Side-chain requirements of a nanobody interface with MORN repeat-containing protein 5

A binder that meets a protein along its strands and loops must align with exposed backbone while covering greasy side chains and accommodating nearby charges. The site considered here, on MORN repeat-containing protein 5 from Thalassiosirophycidae (possibly a single domain of it), poses this problem to a nanobody. All structures and binding outcomes are computational predictions, and none has been measured.

Target sequence: MDSSKNNQRPTEEQRPRSLSVENSNYTIAGIKGKYTGEINQEGKPHGSGSFVREHGGITYVGEWRDGGRVREGAYYNGGRLLGNVVWE

Starting nanobody: EVQLQESGGGLVQAGGSLRLSCAASGRTSGIYTMGWFRQAPGKEREFVAEIRWSSGSTYYADSVKGRFTISRDNAKNTVYLQMNSLKPEDTAVYYCAALTSGPIVKFYWGQGTQVTVSS

Folding the sequences together gives this model.
């Protein structure tokens, strides 16, 4: 396990199983933005997290597995709910 | 239930221009934003441009800023991508996309239109 995007990993001492990052650069489904939330050992979104697009202000909040959005989430812009989504 | 139909792709020499169109039909009242993505062979699909439906605000990937312009015609439920100063690296299948807002957010994709830029 190592840092691959912006070196947001905790130190190498004893860490919880739930790894996380804050405001870290990611490209999700071809869109650049900032991810905050849990990640897997490969540094991919995994667990609970949010993704704010680089431009336009659209934010996704929801569940992730191995870099992909899963189960349920919601889209926002400027704090306003655009709607809910369910992933298959 | 939004259908998206792209048109305007083709073969063009480097430095040339093309204009893509994407017409939306069906239940279009919920469209929040429309835009374009592209996918070159062997690469992941990437964002190109989008336009917020009500405000007209536009957003571009850095690789196309200054060369591409997205616009809309609300009366026709159509978005356009004017592509100028085309480069071989712009070669890709271009996909129209729409995000609809409401109790449930939905994403819609067109079938894609090929753009090939020869050197």
């Amino acid at each position: 396990m190592d840092s691959s995007k912006n070196n947001q990993r905790p130190t190498e001492e004893q860490r919880p199983r739930s790894l996380s990052v804050e405001n870290s650069n990611y490209t999700i489904a071809g869109i650049k933005g900032k991810y905050t939330g849990e990640i897997n050992q490969e540094g991919k979104p995994h667990g609970s997290g949010s993704f704010v697009r680089e431009h336009g202000g659209i934010t996704y909040v929801g569940e992730w597995r191995d870099g992909g959005r899963v189960r349920e989430g919601a889209y926002y812009n400027g704090g306003r709910l655009l709607g809910n989504v369910v992933w298959e | 239930e939004v259908q998206l139909q792209e048109s305007g792709g083709g073969l063009v020499q480097a430095g040339g221009s093309l204009r893509l169109s994407c017409a939306a039909s069906g239940r279009t009242s919920g469209i929040y934003t429309m835009g374009w993505f592209r996918q070159a062979p062997g690469k992941e699909r990437e964002f190109v441009a989008e336009i917020r439906w009500s405000s007209g605000s536009t957003y571009y990937a850095d690789s196309v800023k200054g060369r591409f312009t997205i616009s809309r015609d609300n009366a026709k439920n159509t978005v356009y991508l004017q592509m100028n100063s085309l480069k071989p690296e712009d070669t890709a299948v271009y996909y129209c996309a729409a995000l609809t807002s409401g109790p449930i957010v939905k994403f819609y994709w067109g079938q894609g239109t090929q753009v090939t830029v020869s050197s």

Numbering is sequential along each chain, without an antibody scheme, and all mutations are in the nanobody. Initially, its CDR3 forms backbone hydrogen bonds with target L82 and N84, CDR1 meets target I58, N77 and L82, CDR2 meets target R53, H55, G56 and I58, and framework F37 and F47 cover target I31. Each trial is built on and compared with the reference, the best design so far.

Trial 1 introduces T33N/S101V. T33 in CDR1 has no steady contact, while S101 in CDR3 rests against target L82. Predicted binding is much weaker, and the variant has no reliable placement on the target. Valine would seem a suitable neighbor for leucine, and the original contacts do not explain the loss.

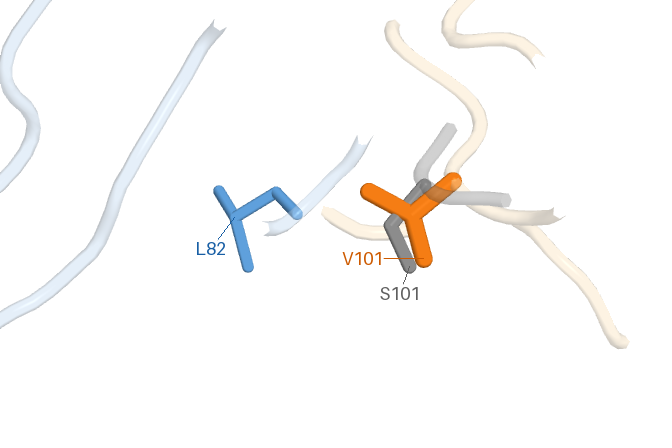
S101V beside target L82, with the old side chain in gray, the new one in orange and target residues in blue. These views use one predicted model apiece and draw its polar contacts as dashes; some don't hold up in repeat predictions, and the text doesn't count them.

Trial 2 tests R52Q/Y59L in CDR2. R52 hydrogen-bonds to the backbone of target G56 and touches target I58, and Y59 lies against target H55 and G56. The pair gives much weaker predicted binding, with no dependable pose. Losing arginine's reach and tyrosine's flat ring together may leave this target loop unsupported.

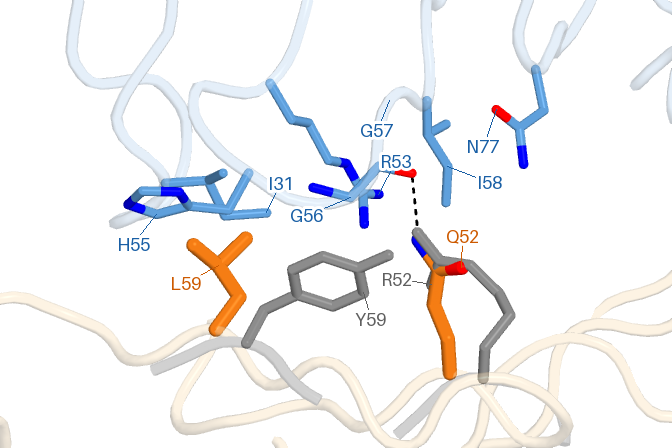
R52Q/Y59L near target R53, H55, G56 and I58.

Trial 3 makes G102S/F107W in CDR3, where G102 pairs its backbone with target L82 and F107 contacts target Y75 and W87. Predicted binding weakens sharply, and the complex cannot be modelled with confidence. Serine may restrict the loop, or the larger indole may fit poorly among the target's rings.

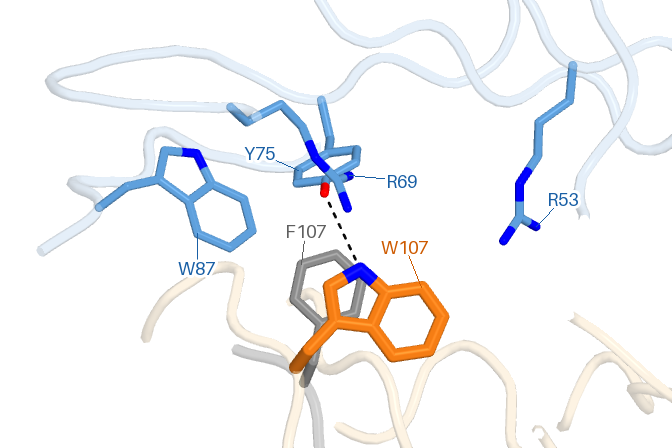
F107W with target R53, R69, Y75 and W87.

Trial 4 combines S55D/S101V, changing a CDR2 serine with no steady contact and the serine beside target L82. Predicted binding is far weaker, and no clear pose emerges. S101V is shared with trial 1, but neither trial tests it alone, so the cause is unresolved.

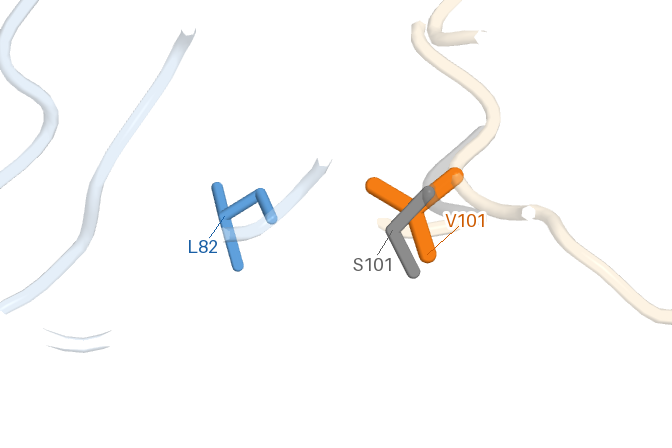
S101V and target L82.

Trial 5 applies Y59D/I104L. Y59 covers target H55 and G56, whereas I104 in CDR3 only grazes target N84. The variant has weaker predicted binding. D59 hydrogen-bonds to target H55 and the G56 backbone, nanobody Y60 gains a backbone hydrogen bond to H55, and L104 sits more fully against target N84. However, F47 loses target I31 and R52 loses target I58. The added polar bonds may not repay the lost nonpolar contact and the cost of stripping water from aspartate.

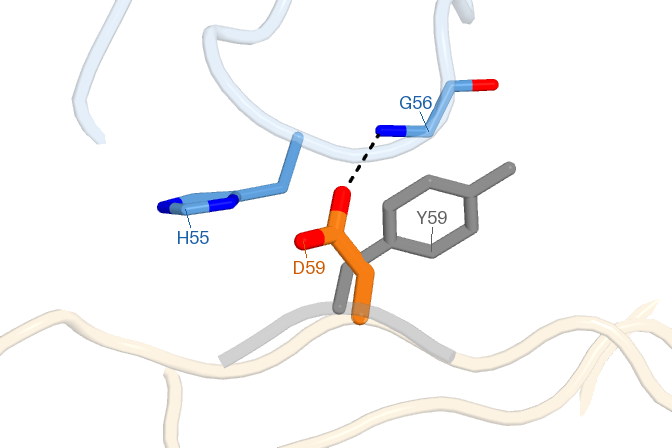
Y59D beside target H55 and G56.

Trial 6 pairs T33N/L99M. T33 has no steady partner, and L99 in CDR3 only brushes target R53. Predicted binding is stronger, and this variant becomes the reference. M99 now lies against target Y75 and N33 lightly touches target R53 and I58, although R52 loses its contact with I58. Flexible, unbranched methionine plausibly reaches an aromatic surface that leucine cannot, but the two mutations' contributions are not separated.

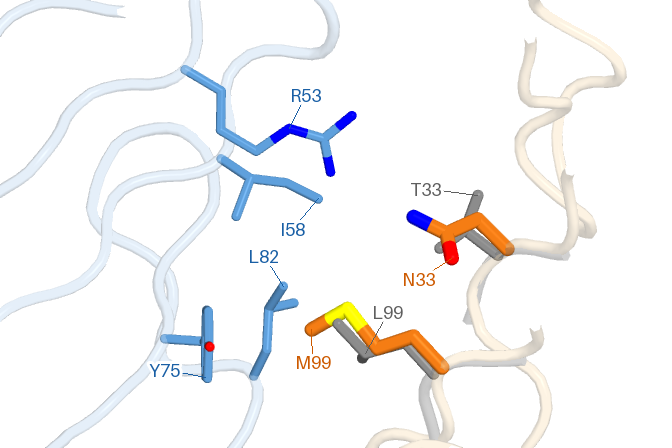
T33N/L99M among target R53, I58, Y75 and L82.

Trial 7 introduces I104E/V105I into the new reference. I104 skims target N84, while V105 contacts target Y75 and G83 and pairs its backbone with N84. The result is weaker predicted binding. I105 keeps those interactions and adds side-chain contact with target L82, N84 and V85, but E104 gains nothing. In the framework, F47 switches its backbone bond from target G30 to A29, F37 loses target I31, and D62 leaves target E54 for a salt bridge with target K32. A bulkier CDR3 may shift the whole nanobody, so that local gains cost fit elsewhere.

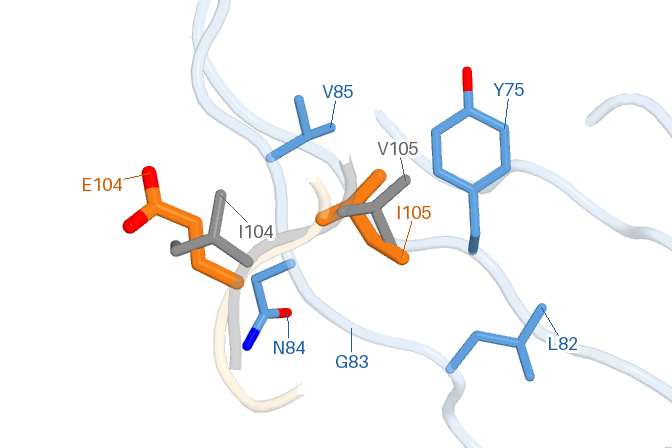
I104E/V105I along target Y75, L82, G83, N84 and V85.

Trial 8 tests N33K/P103E. N33 lies at the edge of target R53 and I58, and P103 in CDR3 makes a backbone hydrogen bond with target N84. Predicted binding becomes much weaker, leaving the pose uncertain. Lysine could be repelled by target R53, and removing proline could loosen the loop that presents the backbone bonds.

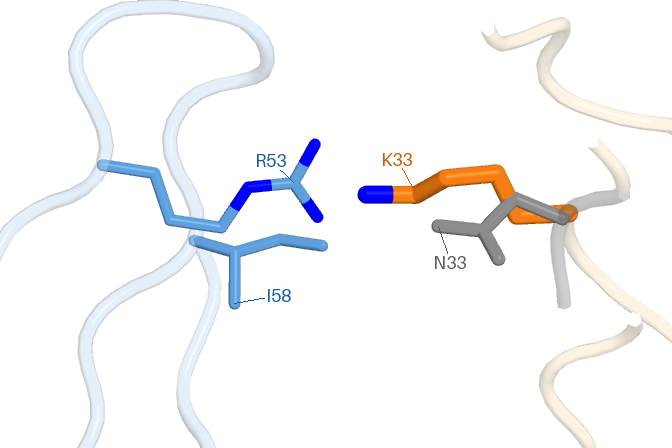
N33K overlaid on the reference pose, near target R53 and I58.

Trial 9 makes S101N/V105T, altering the residue beside target L82 and the one against target Y75 and G83. Far weaker binding is predicted, with no settled arrangement of the two proteins. Threonine resembles valine in shape but swaps a methyl for a hydroxyl, and asparagine adds an amide. Both may be poorly satisfied on this largely nonpolar patch.

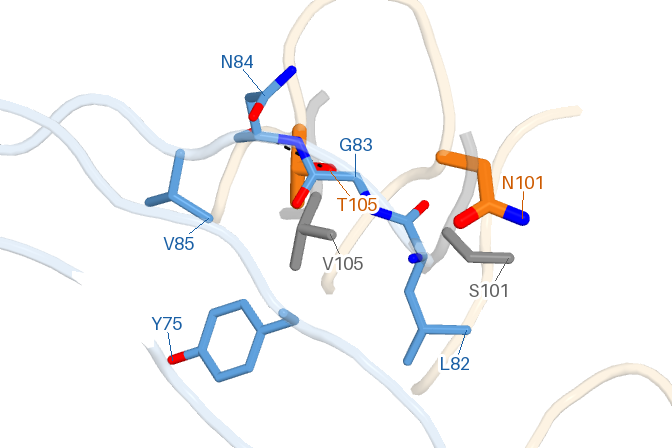
S101N/V105T with target Y75, L82, G83 and N84.

Trial 10 combines V105I/F107V. Both original residues touch target Y75, with V105 also meeting target G83 and N84, and F107 meeting target W87. Predicted binding is much weaker, and no trustworthy pose is found. Since I105 allows a defined complex in trial 7, suspicion falls on the loss of the ring at 107, although that change is not isolated.

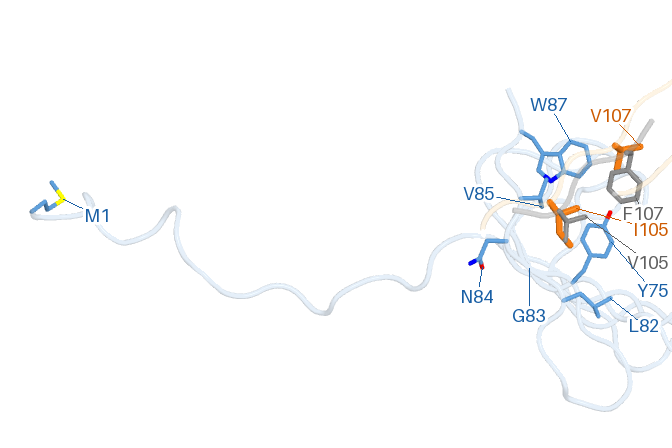
V105I/F107V near target Y75, G83, N84 and W87.

Trial 11 applies G102E/F107Y to the glycine bonded to target L82 and the ring touching target Y75 and W87. Predicted binding weakens. E102 preserves the backbone bond and adds a salt bridge with target R80, so glycine is not essential for that bond. Y107 keeps target Y75 but loses W87, and an exposed salt bridge may be poor compensation for this aromatic contact.

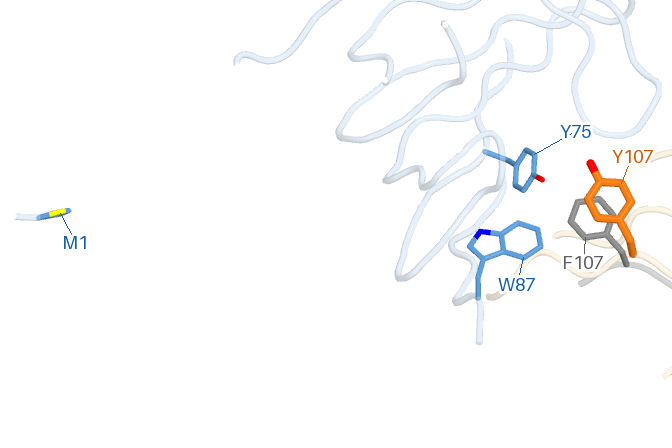
F107Y with target M1, Y75 and W87.

Trial 12 introduces R52L/F107W. In this reference, R52 hydrogen-bonds to the backbone of target G56, and F107 spans target Y75 and W87. The prediction is for much weaker binding, without a credible pose. Leucine's side chain cannot donate a hydrogen bond, and tryptophan may be too large, as suggested in trial 3. Either could account for the loss.

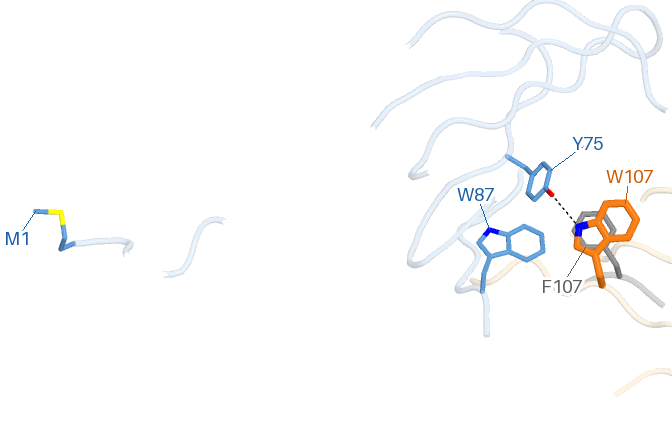
F107W beside target M1, Y75 and W87.

Trial 13 tests Y32H/Y59W. Y32 in CDR1 contacts target I58 and L82 and hydrogen-bonds to target N77, while Y59 rests on target H55 and G56. Predicted binding is weaker than for the reference. H32 retains target N77 and L82 but no longer reaches I58, W59 keeps the tyrosine's partners, and V105 picks up target L82. The smaller, more polar ring at 32 may cover the nonpolar surface less well.

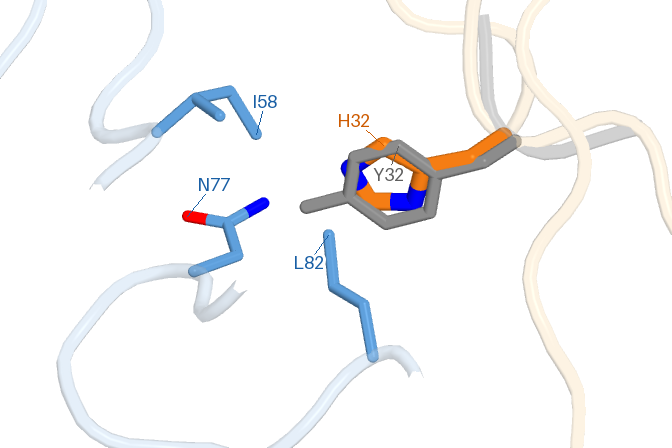
Y32H among target I58, N77 and L82.

Trial 14 makes Y32L/F107M, replacing the ring that touches target I58, N77 and L82 and the one that touches target Y75 and W87. Predicted binding is far weaker, and the nanobody's position is unresolved. Both replacements are hydrophobic, but neither has a flat face and leucine cannot hydrogen-bond to target N77, which suggests that greasiness alone is insufficient.

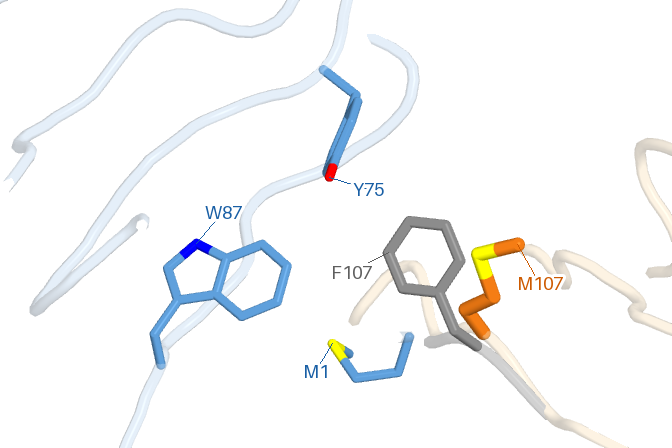
F107M overlaid on the reference pose, with target M1, Y75 and W87.

Trial 15 pairs E50Q/S101L. E50 in CDR2 forms a salt bridge with target R53, and S101 adjoins target L82. Much weaker predicted binding follows, with no well-defined complex. Glutamine keeps glutamate's size but removes the countercharge to the arginine. Leucine may also be too large at 101.

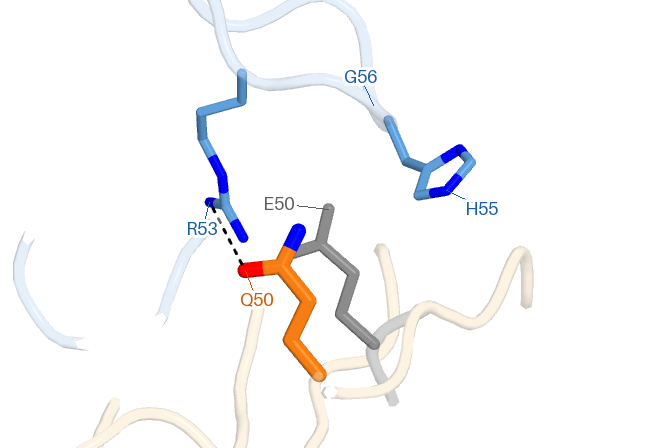
E50Q near target R53, H55 and G56.

Trial 16 combines Y59D/F107P, removing the rings against target H55 and G56 and against target Y75 and W87. Predicted binding weakens greatly. D59 forms the same hydrogen bonds as in trial 5, but P107 has no steady contact. F47 loses its backbone bond to target G30 and meets target H55, M99 reaches target I58, framework E44 bonds to target T27, and D62 moves away from target E54. This rearrangement apparently cannot replace the missing aromatic contacts.

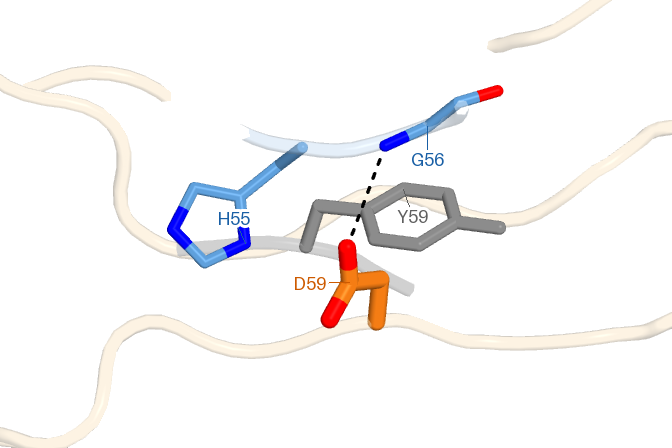
Y59D with target H55 and G56.

Trial 17 applies I104V/V105A, shortening the residue that grazes target N84 and the one against target Y75 and G83. Weaker binding is predicted. V104 touches target G83 and N84 only lightly, and M99 gains target L82. A105 keeps target G83 and the backbone bond to N84 but loses Y75, probably because a single methyl is too short to reach the ring.

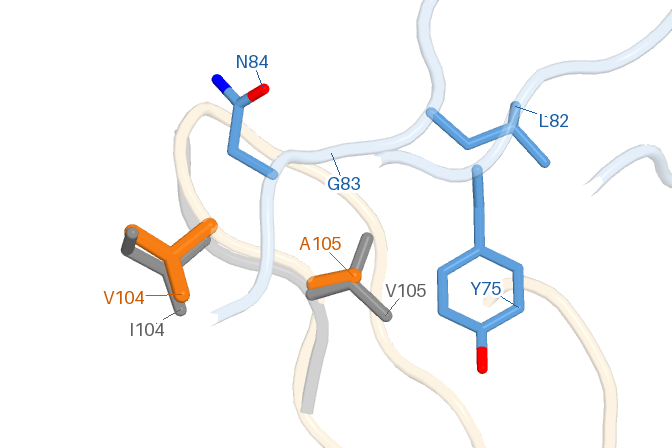
I104V/V105A beside target Y75, L82, G83 and N84.

Trial 18 introduces S55D/S101V, now alongside N33 and M99. S55 has no steady contact, and S101 lies against target L82. Predicted binding is stronger, and both mutations are carried forward. D55 remains without a partner and V101 stays against target L82, where a small nonpolar group may suit better than a hydroxyl. Yet the same pair is strongly unfavorable in trial 4, so its effect depends on T33N/L99M. The contacts do not explain this dependence or show which mutation supplies the gain.

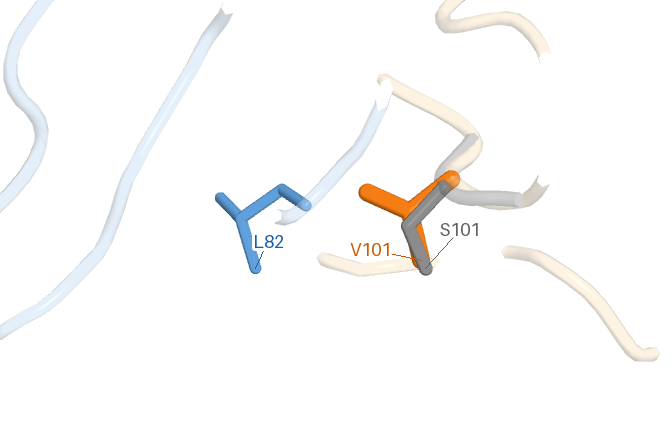
S101V against target L82.

The best design overall is T33N/S55D/L99M/S101V. Its predicted binding is much stronger than that of the starting nanobody, and its modelled interface is moderately confident.

Final nanobody: EVQLQESGGGLVQAGGSLRLSCAASGRTSGIYNMGWFRQAPGKEREFVAEIRWSDGSTYYADSVKGRFTISRDNAKNTVYLQMNSLKPEDTAVYYCAAMTVGPIVKFYWGQGTQVTVSS

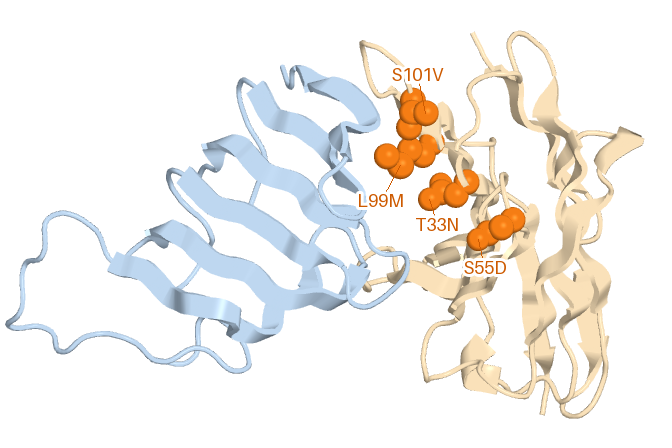
The final complex, with the target in pale blue, the nanobody in pale orange and the mutated side chains as orange spheres.

Because every trial changes two residues, preferences at single positions are inferences. The predictions favor a CDR3 that pairs with the backbone of target L82 and N84 through G102, P103 and V105, and that covers the adjacent surface with closely sized nonpolar side chains. These are methionine at 99 and valine at 105 against target Y75, phenylalanine at 107 across target Y75 and W87, and valine at 101 against target L82, the last favored only in the company of N33, D55 and M99. Elsewhere they favor Y32 to bridge target I58, N77 and L82, an acid at 50 for target R53, the long hydrogen-bond donor R52 for target G56, Y59 over target H55 and G56, and framework rings at 37 and 47 over target I31.

The predictions argue against replacing F107 or either tyrosine, shrinking V105 or making it polar, neutralizing E50, and placing a positive charge near target R53. They also discourage trading nonpolar coverage for extra hydrogen bonds or salt bridges, since every variant that gains such bonds here has weaker predicted binding.